Side-chain swaps in a nanobody against a DUF3168 protein

The target was a DUF3168 domain-containing protein from Burkholderiales: MTVEDSIFAALKTLVADRVYRDVAPQTVTALPRITFQQVGGAPVNFVDAATLPDKKNARFQVNVWAADRDSAAALSRSVEDTLRAYTALQTTVLDEPTAVFEQDTRLYGTRQDFSFWF

The starting nanobody, numbered sequentially along its chain, was: QVQLQESGGGLVQAGGSLRLSCAASGRLVDLNILGWYRQAPGKERELVATILSSGSIYYADSVRGRFTIARDNAKNTVYLQMNSLNPEDTAVYYCNALRFSPTTFDAYDYWGQGTQVTVSS

Predicted structure:
Amino acid sequence: MTVEDSIFAALKTLVADRVYRDVAPQTVTALPRITFQQVGGAPVNFVDAATLPDKKNARFQVNVWAADRDSAAALSRSVEDTLRAYTALQTTVLDEPTAVFEQDTRLYGTRQDFSFWF
Amino acid sequence: QVQLQESGGGLVQAGGSLRLSCAASGRLVDLNILGWYRQAPGKERELVATILSSGSIYYADSVRGRFTIARDNAKNTVYLQMNSLNPEDTAVYYCNALRFSPTTFDAYDYWGQGTQVTVSS
């Protein structure tokens, strides 16, 4: 099981399974939906290069997309609370949600970064 | 294993109200996300409302202001109060729960059998 599988499992109930890596398929127009992508992480390096770390860190950007601002904000709050409740991920919230608006589709969104250990 | 059983559906005239109940066989406090979905004939199942263990609530745009989700942990029951019903609310309504394992990466998804709500004009 990958960290991405865990993020999907955590968030799918919030958006009727409309959770996608990077970008939703072009055929998906239904809202709300969530996209997420890895944007980094803190690598763990041991002096002995043959020693593997027990866990890895990953930083993810999670994007919420909805038809209006109030829905995007409410869903963003639910995303944060859900990821905090999934204790196996050891979630750290890295920032407050940033409001975004997609001009071409006129979708209201939020962007928020999280750190996970897995 | 958690079992979910919906009740309270039925036929109601437009403008009316119904209250749906979802009884859980386990403790509601052990469930991280509780929610209601609905599915109309020929349509995909859609989210109606969720309530998290934290108390956070989300409503679909189509029901905001008309529907209220609530939980009663003592009775192990989740409610959906539906007011100002219109014919487009006609659907089978499903109770849903998600539980995270406290110690592993497992997540458990539970669904009820559904209850029919029919709103006549």
């Amino acid at each position: 099981m990958t960290v991405e599988d865990s993020i999907f499992a955590a968030l799918k109930t919030l958006v009727a399974d409309r959770v996608y890596r990077d970008v939703a398929p072009q055929t998906v127009t239904a809202l709300p939906r969530i996209t997420f992508q890895q944007v980094g992480g803190a690598p763990v390096n041991f002096v002995d290069a043959a020693t593997l770390p027990d866990k890895k860190n990953a930083r993810f950007q999670v994007n919420v997309w909805a038809a209006d601002r109030d829905s995007a904000a409410a869903l963003s709050r639910s995303v944060e609370d859900t990821l905090r409740a999934y204790t196996a991920l050891q979630t750290t919230v890295l920032d407050e949600p940033t409001a975004v608006f997609e001009q071409d589709t006129r979708l209201y969104g939020t962007r928020q970064d999280f750190s996970f250990w897995f | 294993q958690v079992q979910l059983q919906e009740s309270g559906g039925g036929l109601v005239q437009a403008g009316g109200s119904l209250r749906l109940s979802c009884a859980a066989s386990g403790r509601l406090v052990d469930l991280n996300i509780l929610g209601w979905y609905r599915q109309a004939p020929g349509k995909e199942r859609e989210l109606v409302a969720t309530i998290l263990s934290s108390g956070s609530i989300y409503y679909a745009d189509s029901v905001r202001g008309r529907f209220t989700i609530a939980r009663d942990n003592a009775k192990n029951t989740v409610y959906l109060q539906m007011n100002s019903l219109n014919p487009e609310d006609t659907a089978v309504y499903y109770c849903n729960a998600l539980r995270f394992s406290p110690t592993t990466f497992d997540a458990y998804d539970y669904w009820g059998q559904g209850t029919q709500v029919t709103v006549s004009s």

None of these binders was made or tested, so every structure and binding effect is a prediction.

Mutant 1. If L52T/I57T/F105L were made, binding would be expected to improve greatly. In CDR2, L52 had rested against target S78, D81 and T82. The smaller threonine let go of T82 but hydrogen-bonded to D81, plausibly a better match for that polar patch. T57 only grazed the target. In CDR3, L105 kept the backbone hydrogen bond to target Y86 and the packing against A88 and L89, giving up F118. No swap could be credited alone, but together they gave us our template, the best design so far.

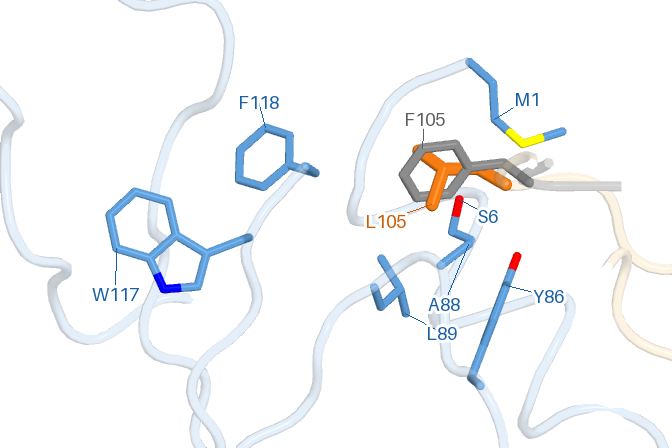
F105L near target Y86, A88, L89 and F118, with the old side chain gray, the new one orange and target residues blue. Dashes in these pictures mark polar contacts in a single prediction; the discussion ignores those that don't recur across predictions.

Mutant 2. Relative to the template, D109E was predicted to bind better. This CDR3 residue kept its salt bridge with target K12 and now also lay against T13. Glutamate carries the same charge one carbon farther out, and that reach may explain the gain. This mutant became the template.

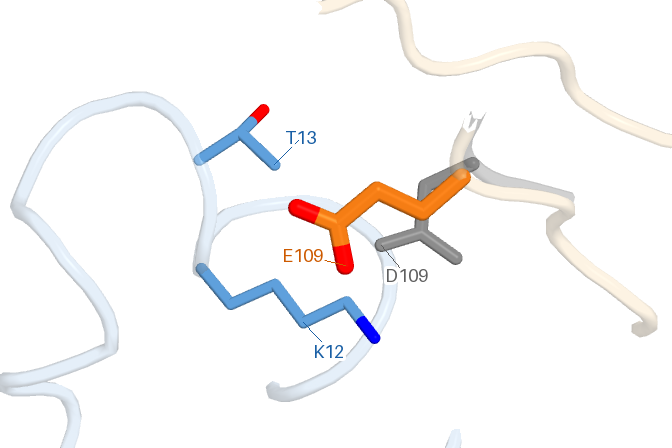
D109E beside target K12 and T13.

Mutant 3. The predicted binding outcome for L98M was a wash. In CDR3, leucine had touched target A10, whereas the flexible methionine leaned on K12, and the binder's F100 lost touch with target A85. One hydrophobic contact seemed to stand in for another. We kept L98.

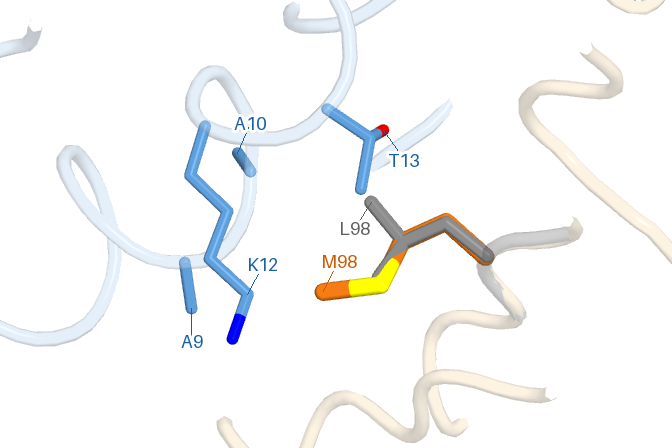
L98M near target A9, A10, K12 and T13.

Mutant 4. Next came S53Y/S56D/L105M/E109G, and predicted binding was sharply diminished. The complex could not be modelled reliably, so our only clues were the old contacts. S56 had hydrogen-bonded to target D81, where an aspartate would face its own charge, and glycine at 109 could not pair with target K12. Either might have hurt, as might the changes at 53 and 105. The template stood.

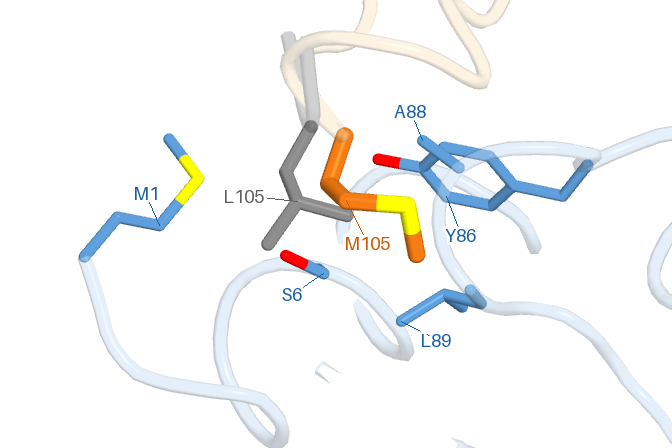
L105M, laid onto the template's pose, near target Y86, A88 and L89.

Mutant 5. For the binder carrying V29S/N96T/F100L/T104S, the computed association was favored over the template's. In CDR3, the smaller L100 still packed against target A10 and Y86 but released T82 and A85. Position 29 made no lasting contact, and 96 and 104 only skimmed the surface. Elsewhere, the binder's I33 reached target T13 and its L47 reached P32. E109 traded its salt bridge for a hydrogen bond to target T13, and S54 lost its hydrogen bond to target D81. This mixed exchange did not clearly explain the gain. All four swaps went into the new template.

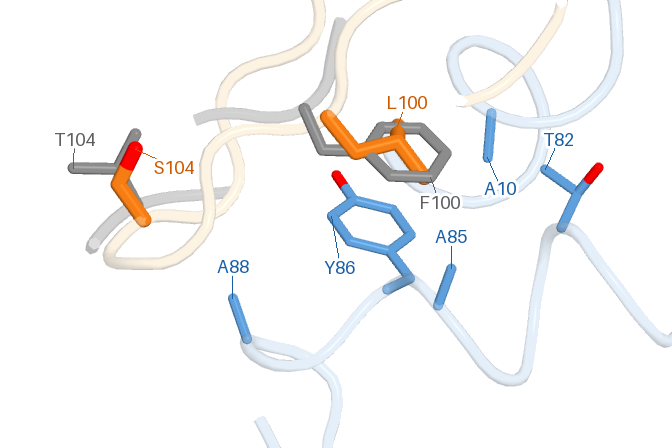
F100L and T104S near target A10, T82, A85, Y86 and A88.

Mutant 6. With T96E, the predicted affinity fell steeply. T96, at the base of CDR3, had only brushed target T13, yet this swap alone left no dependable binding pose. Both asparagine and threonine had been accommodated here, so glutamate's length or charge was the likely trouble. We kept T96.

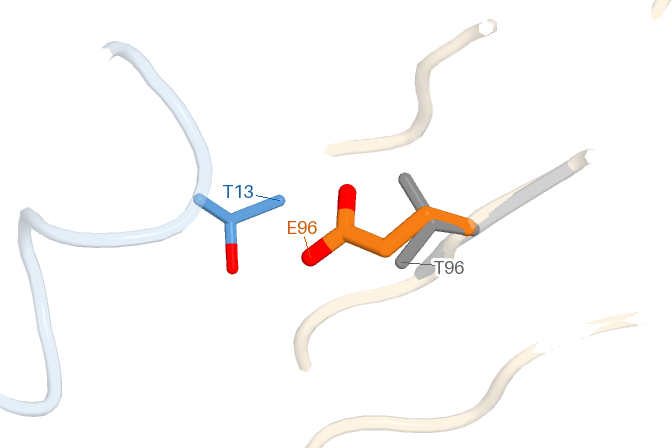
T96E, laid onto the template's pose, beside target T13.

Mutant 7. If I33T/T50Y/S101M/D106Y were made, binding would be expected to suffer severely. No convincing complex emerged. I33, in CDR1, had covered target T13, L14 and T82, and T50, in CDR2, had also met L14. Threonine at 33 would offer less hydrophobic surface, while tyrosine at 50 might crowd the same spot. Positions 101 and 106 had been peripheral, but could not be ruled out. We carried none of these forward.

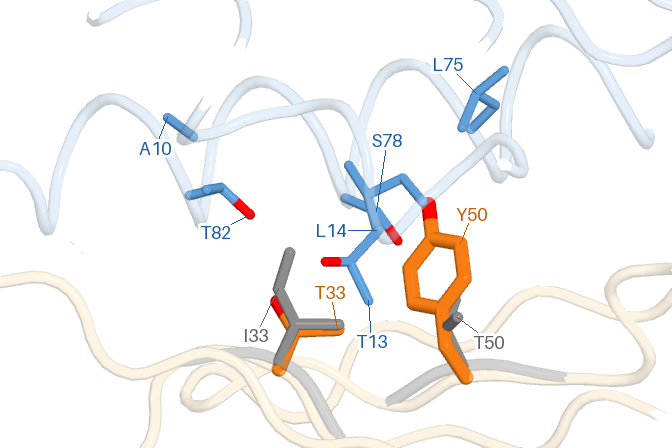
I33T and T50Y, laid onto the template's pose, near target T13, L14 and T82.

Mutant 8. Relative to the template, T96N/L98N/D106G was predicted to bind much worse, and its placement on the target was uncertain. N96 had been tolerated in earlier templates, which turned suspicion toward the other swaps. L98N put a polar amide where leucine had met the methyl group of target A10, and glycine at 106 could have loosened CDR3. The template was unchanged.

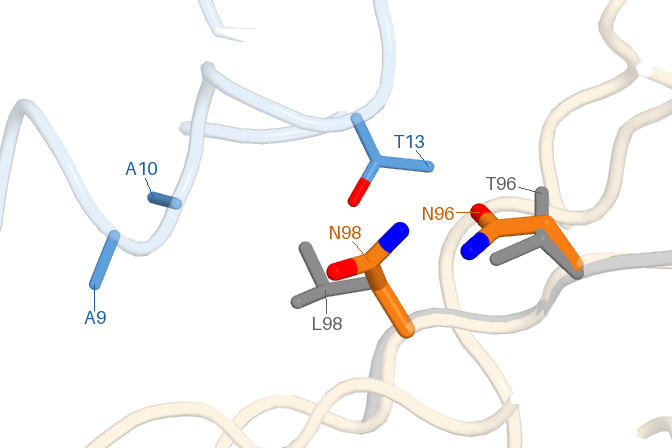
L98N and T96N, laid onto the template's pose, near target A9, A10 and T13.

Mutant 9. The predicted binding outcome for T52K was a heavy loss. Threonine had sat against target S78 and hydrogen-bonded to D81. Lysine might seem a natural partner for that aspartate, but it yielded no trustworthy pose. Since uncharged leucine had also fitted here, the site probably could not house so long a charged side chain. T52 stayed.

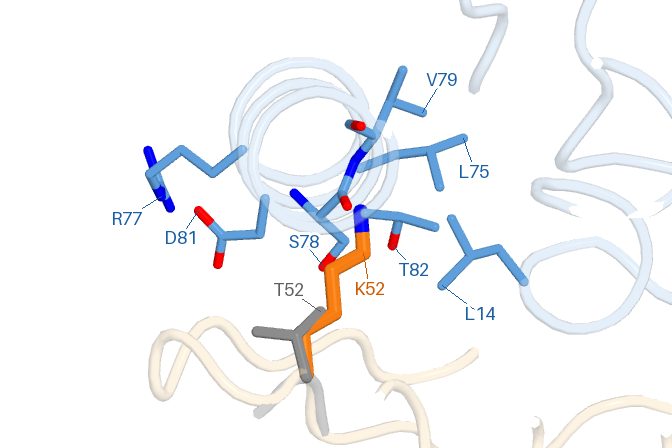
T52K, laid onto the template's pose, near target R77, S78, D81 and T82.

Mutant 10. We then examined L105Q, and predicted binding was essentially unaffected. Glutamine gave up packing against target Y86 and A88, kept L89, and added a hydrogen bond to S6. The backbone bond to target Y86 survived, as it had when phenylalanine became leucine. A polar contact apparently made up for the lost packing. We retained L105.

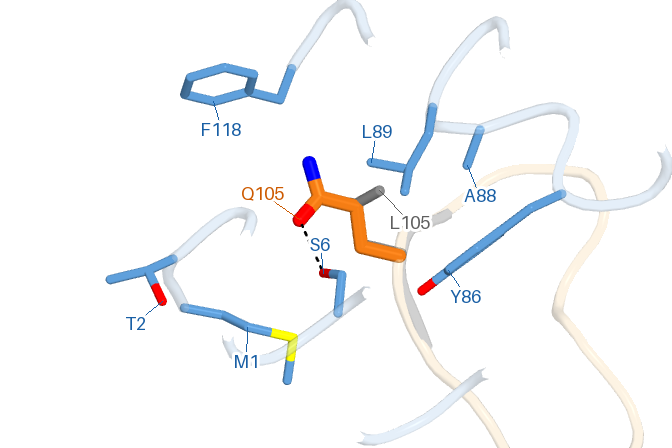
L105Q near target S6, Y86, A88 and L89.

Mutant 11. For the binder carrying T52N/S54T/L98F/S104Q, the computed association was strongly disfavored relative to the template. No pose was credible. T52 and S54 had both lain against target D81, and L98 against target A10. Every swap enlarged a side chain, so crowding was a reasonable guess, though we could not say where. The template held.

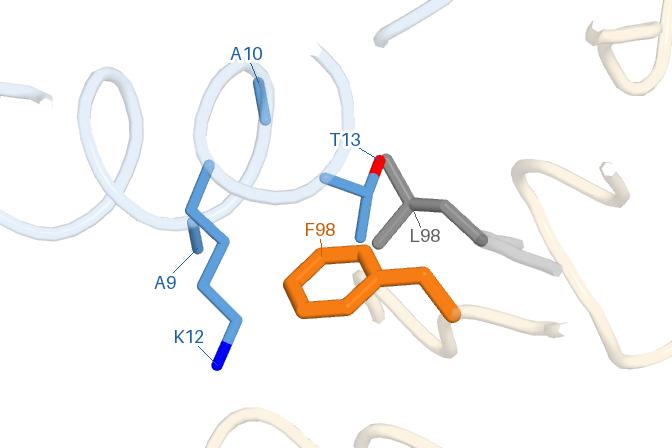
L98F near target A9, A10, K12 and T13.

Mutant 12. With S54I/S56W/Y58G/L98V, the predicted affinity dropped sharply. In CDR2, Y58 had spread its ring over target P32, S71, A74 and L75, and glycine kept none of that. W56 lay against target R77 and D81 without serine's hydrogen bond. I54 still touched target D81, and V98 shifted from target A10 to T13. New bonds elsewhere, including a restored salt bridge from E109 to target K12, did not compensate. The missing ring was a plausible cause, though not an isolated one, and we kept the template.

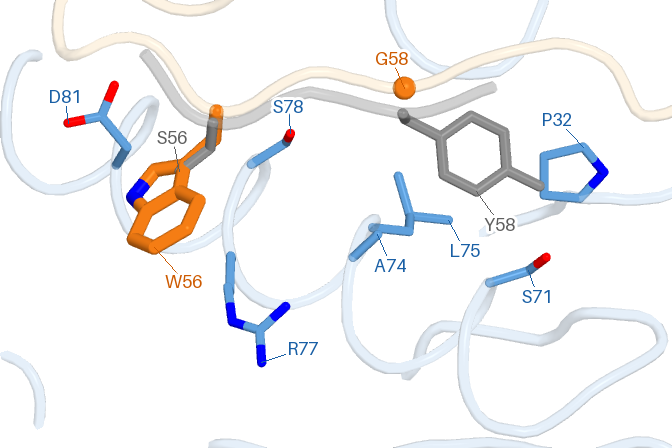
S56W and Y58G near target P32, S71, A74, L75, R77 and D81.

Mutant 13. If T52S/S54T/S56Q/S104H were made, binding would be expected to weaken badly. The binder found no reliable placement. The CDR2 swaps altered the small hydroxyl-bearing residues gathered around target D81, while position 104 had hardly met the target. All the replacements could still form hydrogen bonds, hinting that shape mattered as well as polarity. None was adopted.

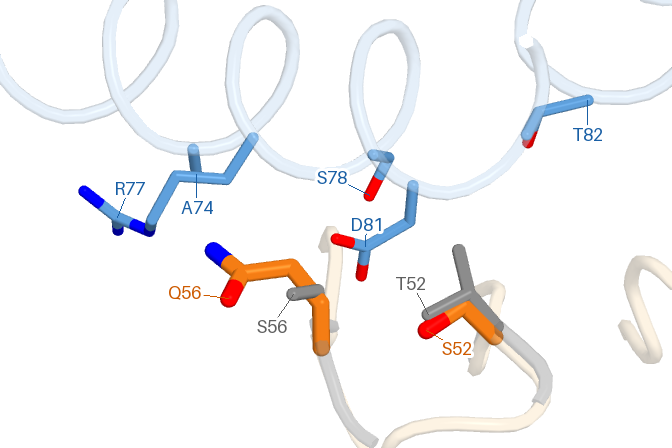
S56Q and T52S, laid onto the template's pose, near target R77, S78 and D81.

Mutant 14. Relative to the template, T57I was predicted to bind about the same. Either residue only grazed target A74 and S78. Because this reversed a swap from mutant 1, it suggested that the earlier gain had come from L52T, F105L or both, although the background had since changed. We left T57 in place.

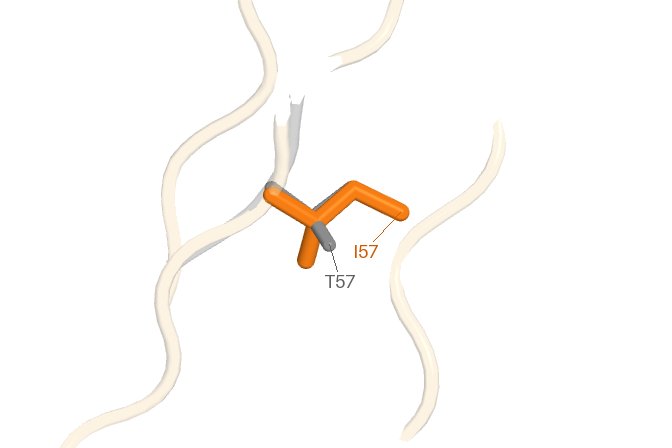
T57I, with no target residue close enough to be drawn.

Mutant 15. The predicted binding outcome for I33L/L100Y/L105I was a large loss. Y100 added packing against target A85 and a hydrogen bond to the backbone of T82. I105 reached target M1 and bonded through its backbone to S6, but no longer packed against Y86. Meanwhile, L33 lost target T82, and the binder's P102 lost its backbone bond to target T87. These exchanges did not readily account for so large a drop. The template remained.

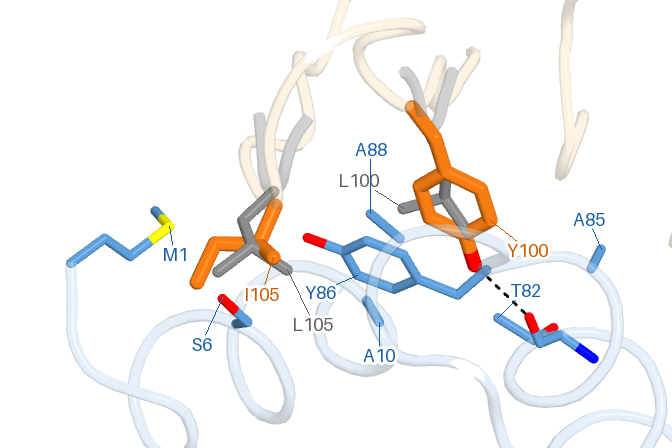
L105I and L100Y near target M1, S6, A10, T82, A85, Y86 and A88.

Mutant 16. Here we examined Y58F, which left predicted binding about where it was. Phenylalanine covered target P32, S71, A74 and L75 just as tyrosine had. The ring thus appeared to do the work, with little help from the hydroxyl. We kept Y58.

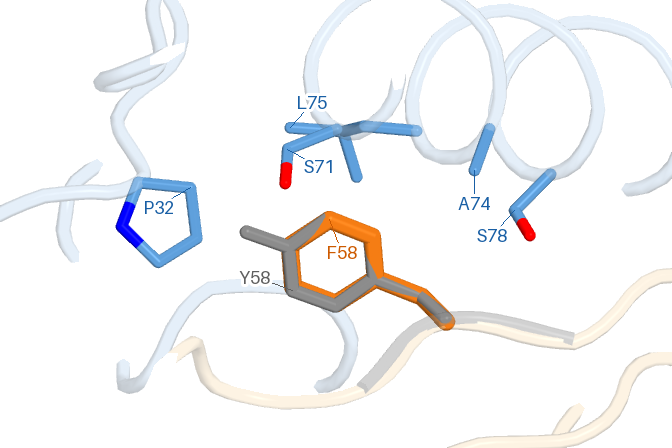
Y58F near target P32, S71, A74 and L75.

The best design overall was mutant 5, which carried V29S/L52T/I57T/N96T/F100L/T104S/F105L/D109E. It had a confidently modelled interface and was predicted to bind far better than the starting nanobody.

Its sequence was: QVQLQESGGGLVQAGGSLRLSCAASGRLSDLNILGWYRQAPGKERELVATITSSGSTYYADSVRGRFTIARDNAKNTVYLQMNSLNPEDTAVYYCTALRLSPTSLDAYEYWGQGTQVTVSS

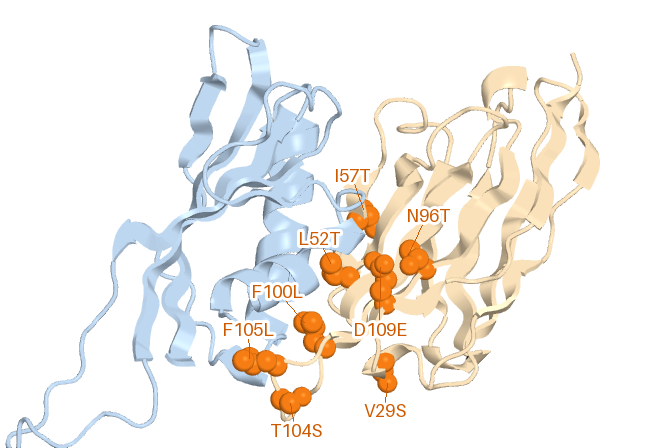
The whole final complex, with the target pale blue, the binder pale orange and side chains that differ from the start as orange spheres.

So what did this target want? Around its D81, the predictions favored small hydroxyl-bearing residues in CDR2, namely T52, S54 and S56. Over its P32, A74 and L75, they favored an aromatic ring at binder position 58, either tyrosine or phenylalanine. Against its A10, L14 and Y86, they favored medium-sized hydrophobic side chains: I33, leucine or methionine at 98, and L100. Position 105 held target Y86 through its backbone and did equally well with leucine or glutamine, while at 109, beside target K12 and T13, glutamate was preferred to aspartate. The framework contributed too, with Y37 bonding to the backbone of target T13 and A16, and D61 and R64 to target S71, though these were never varied.

The clearest things to avoid, by these predictions, were lysine at 52 and glutamate at 96, each very costly on its own. Removing the ring at 58, putting an acid at 56 and enlarging the residues around target D81 also looked risky, although those swaps came only in combination with others.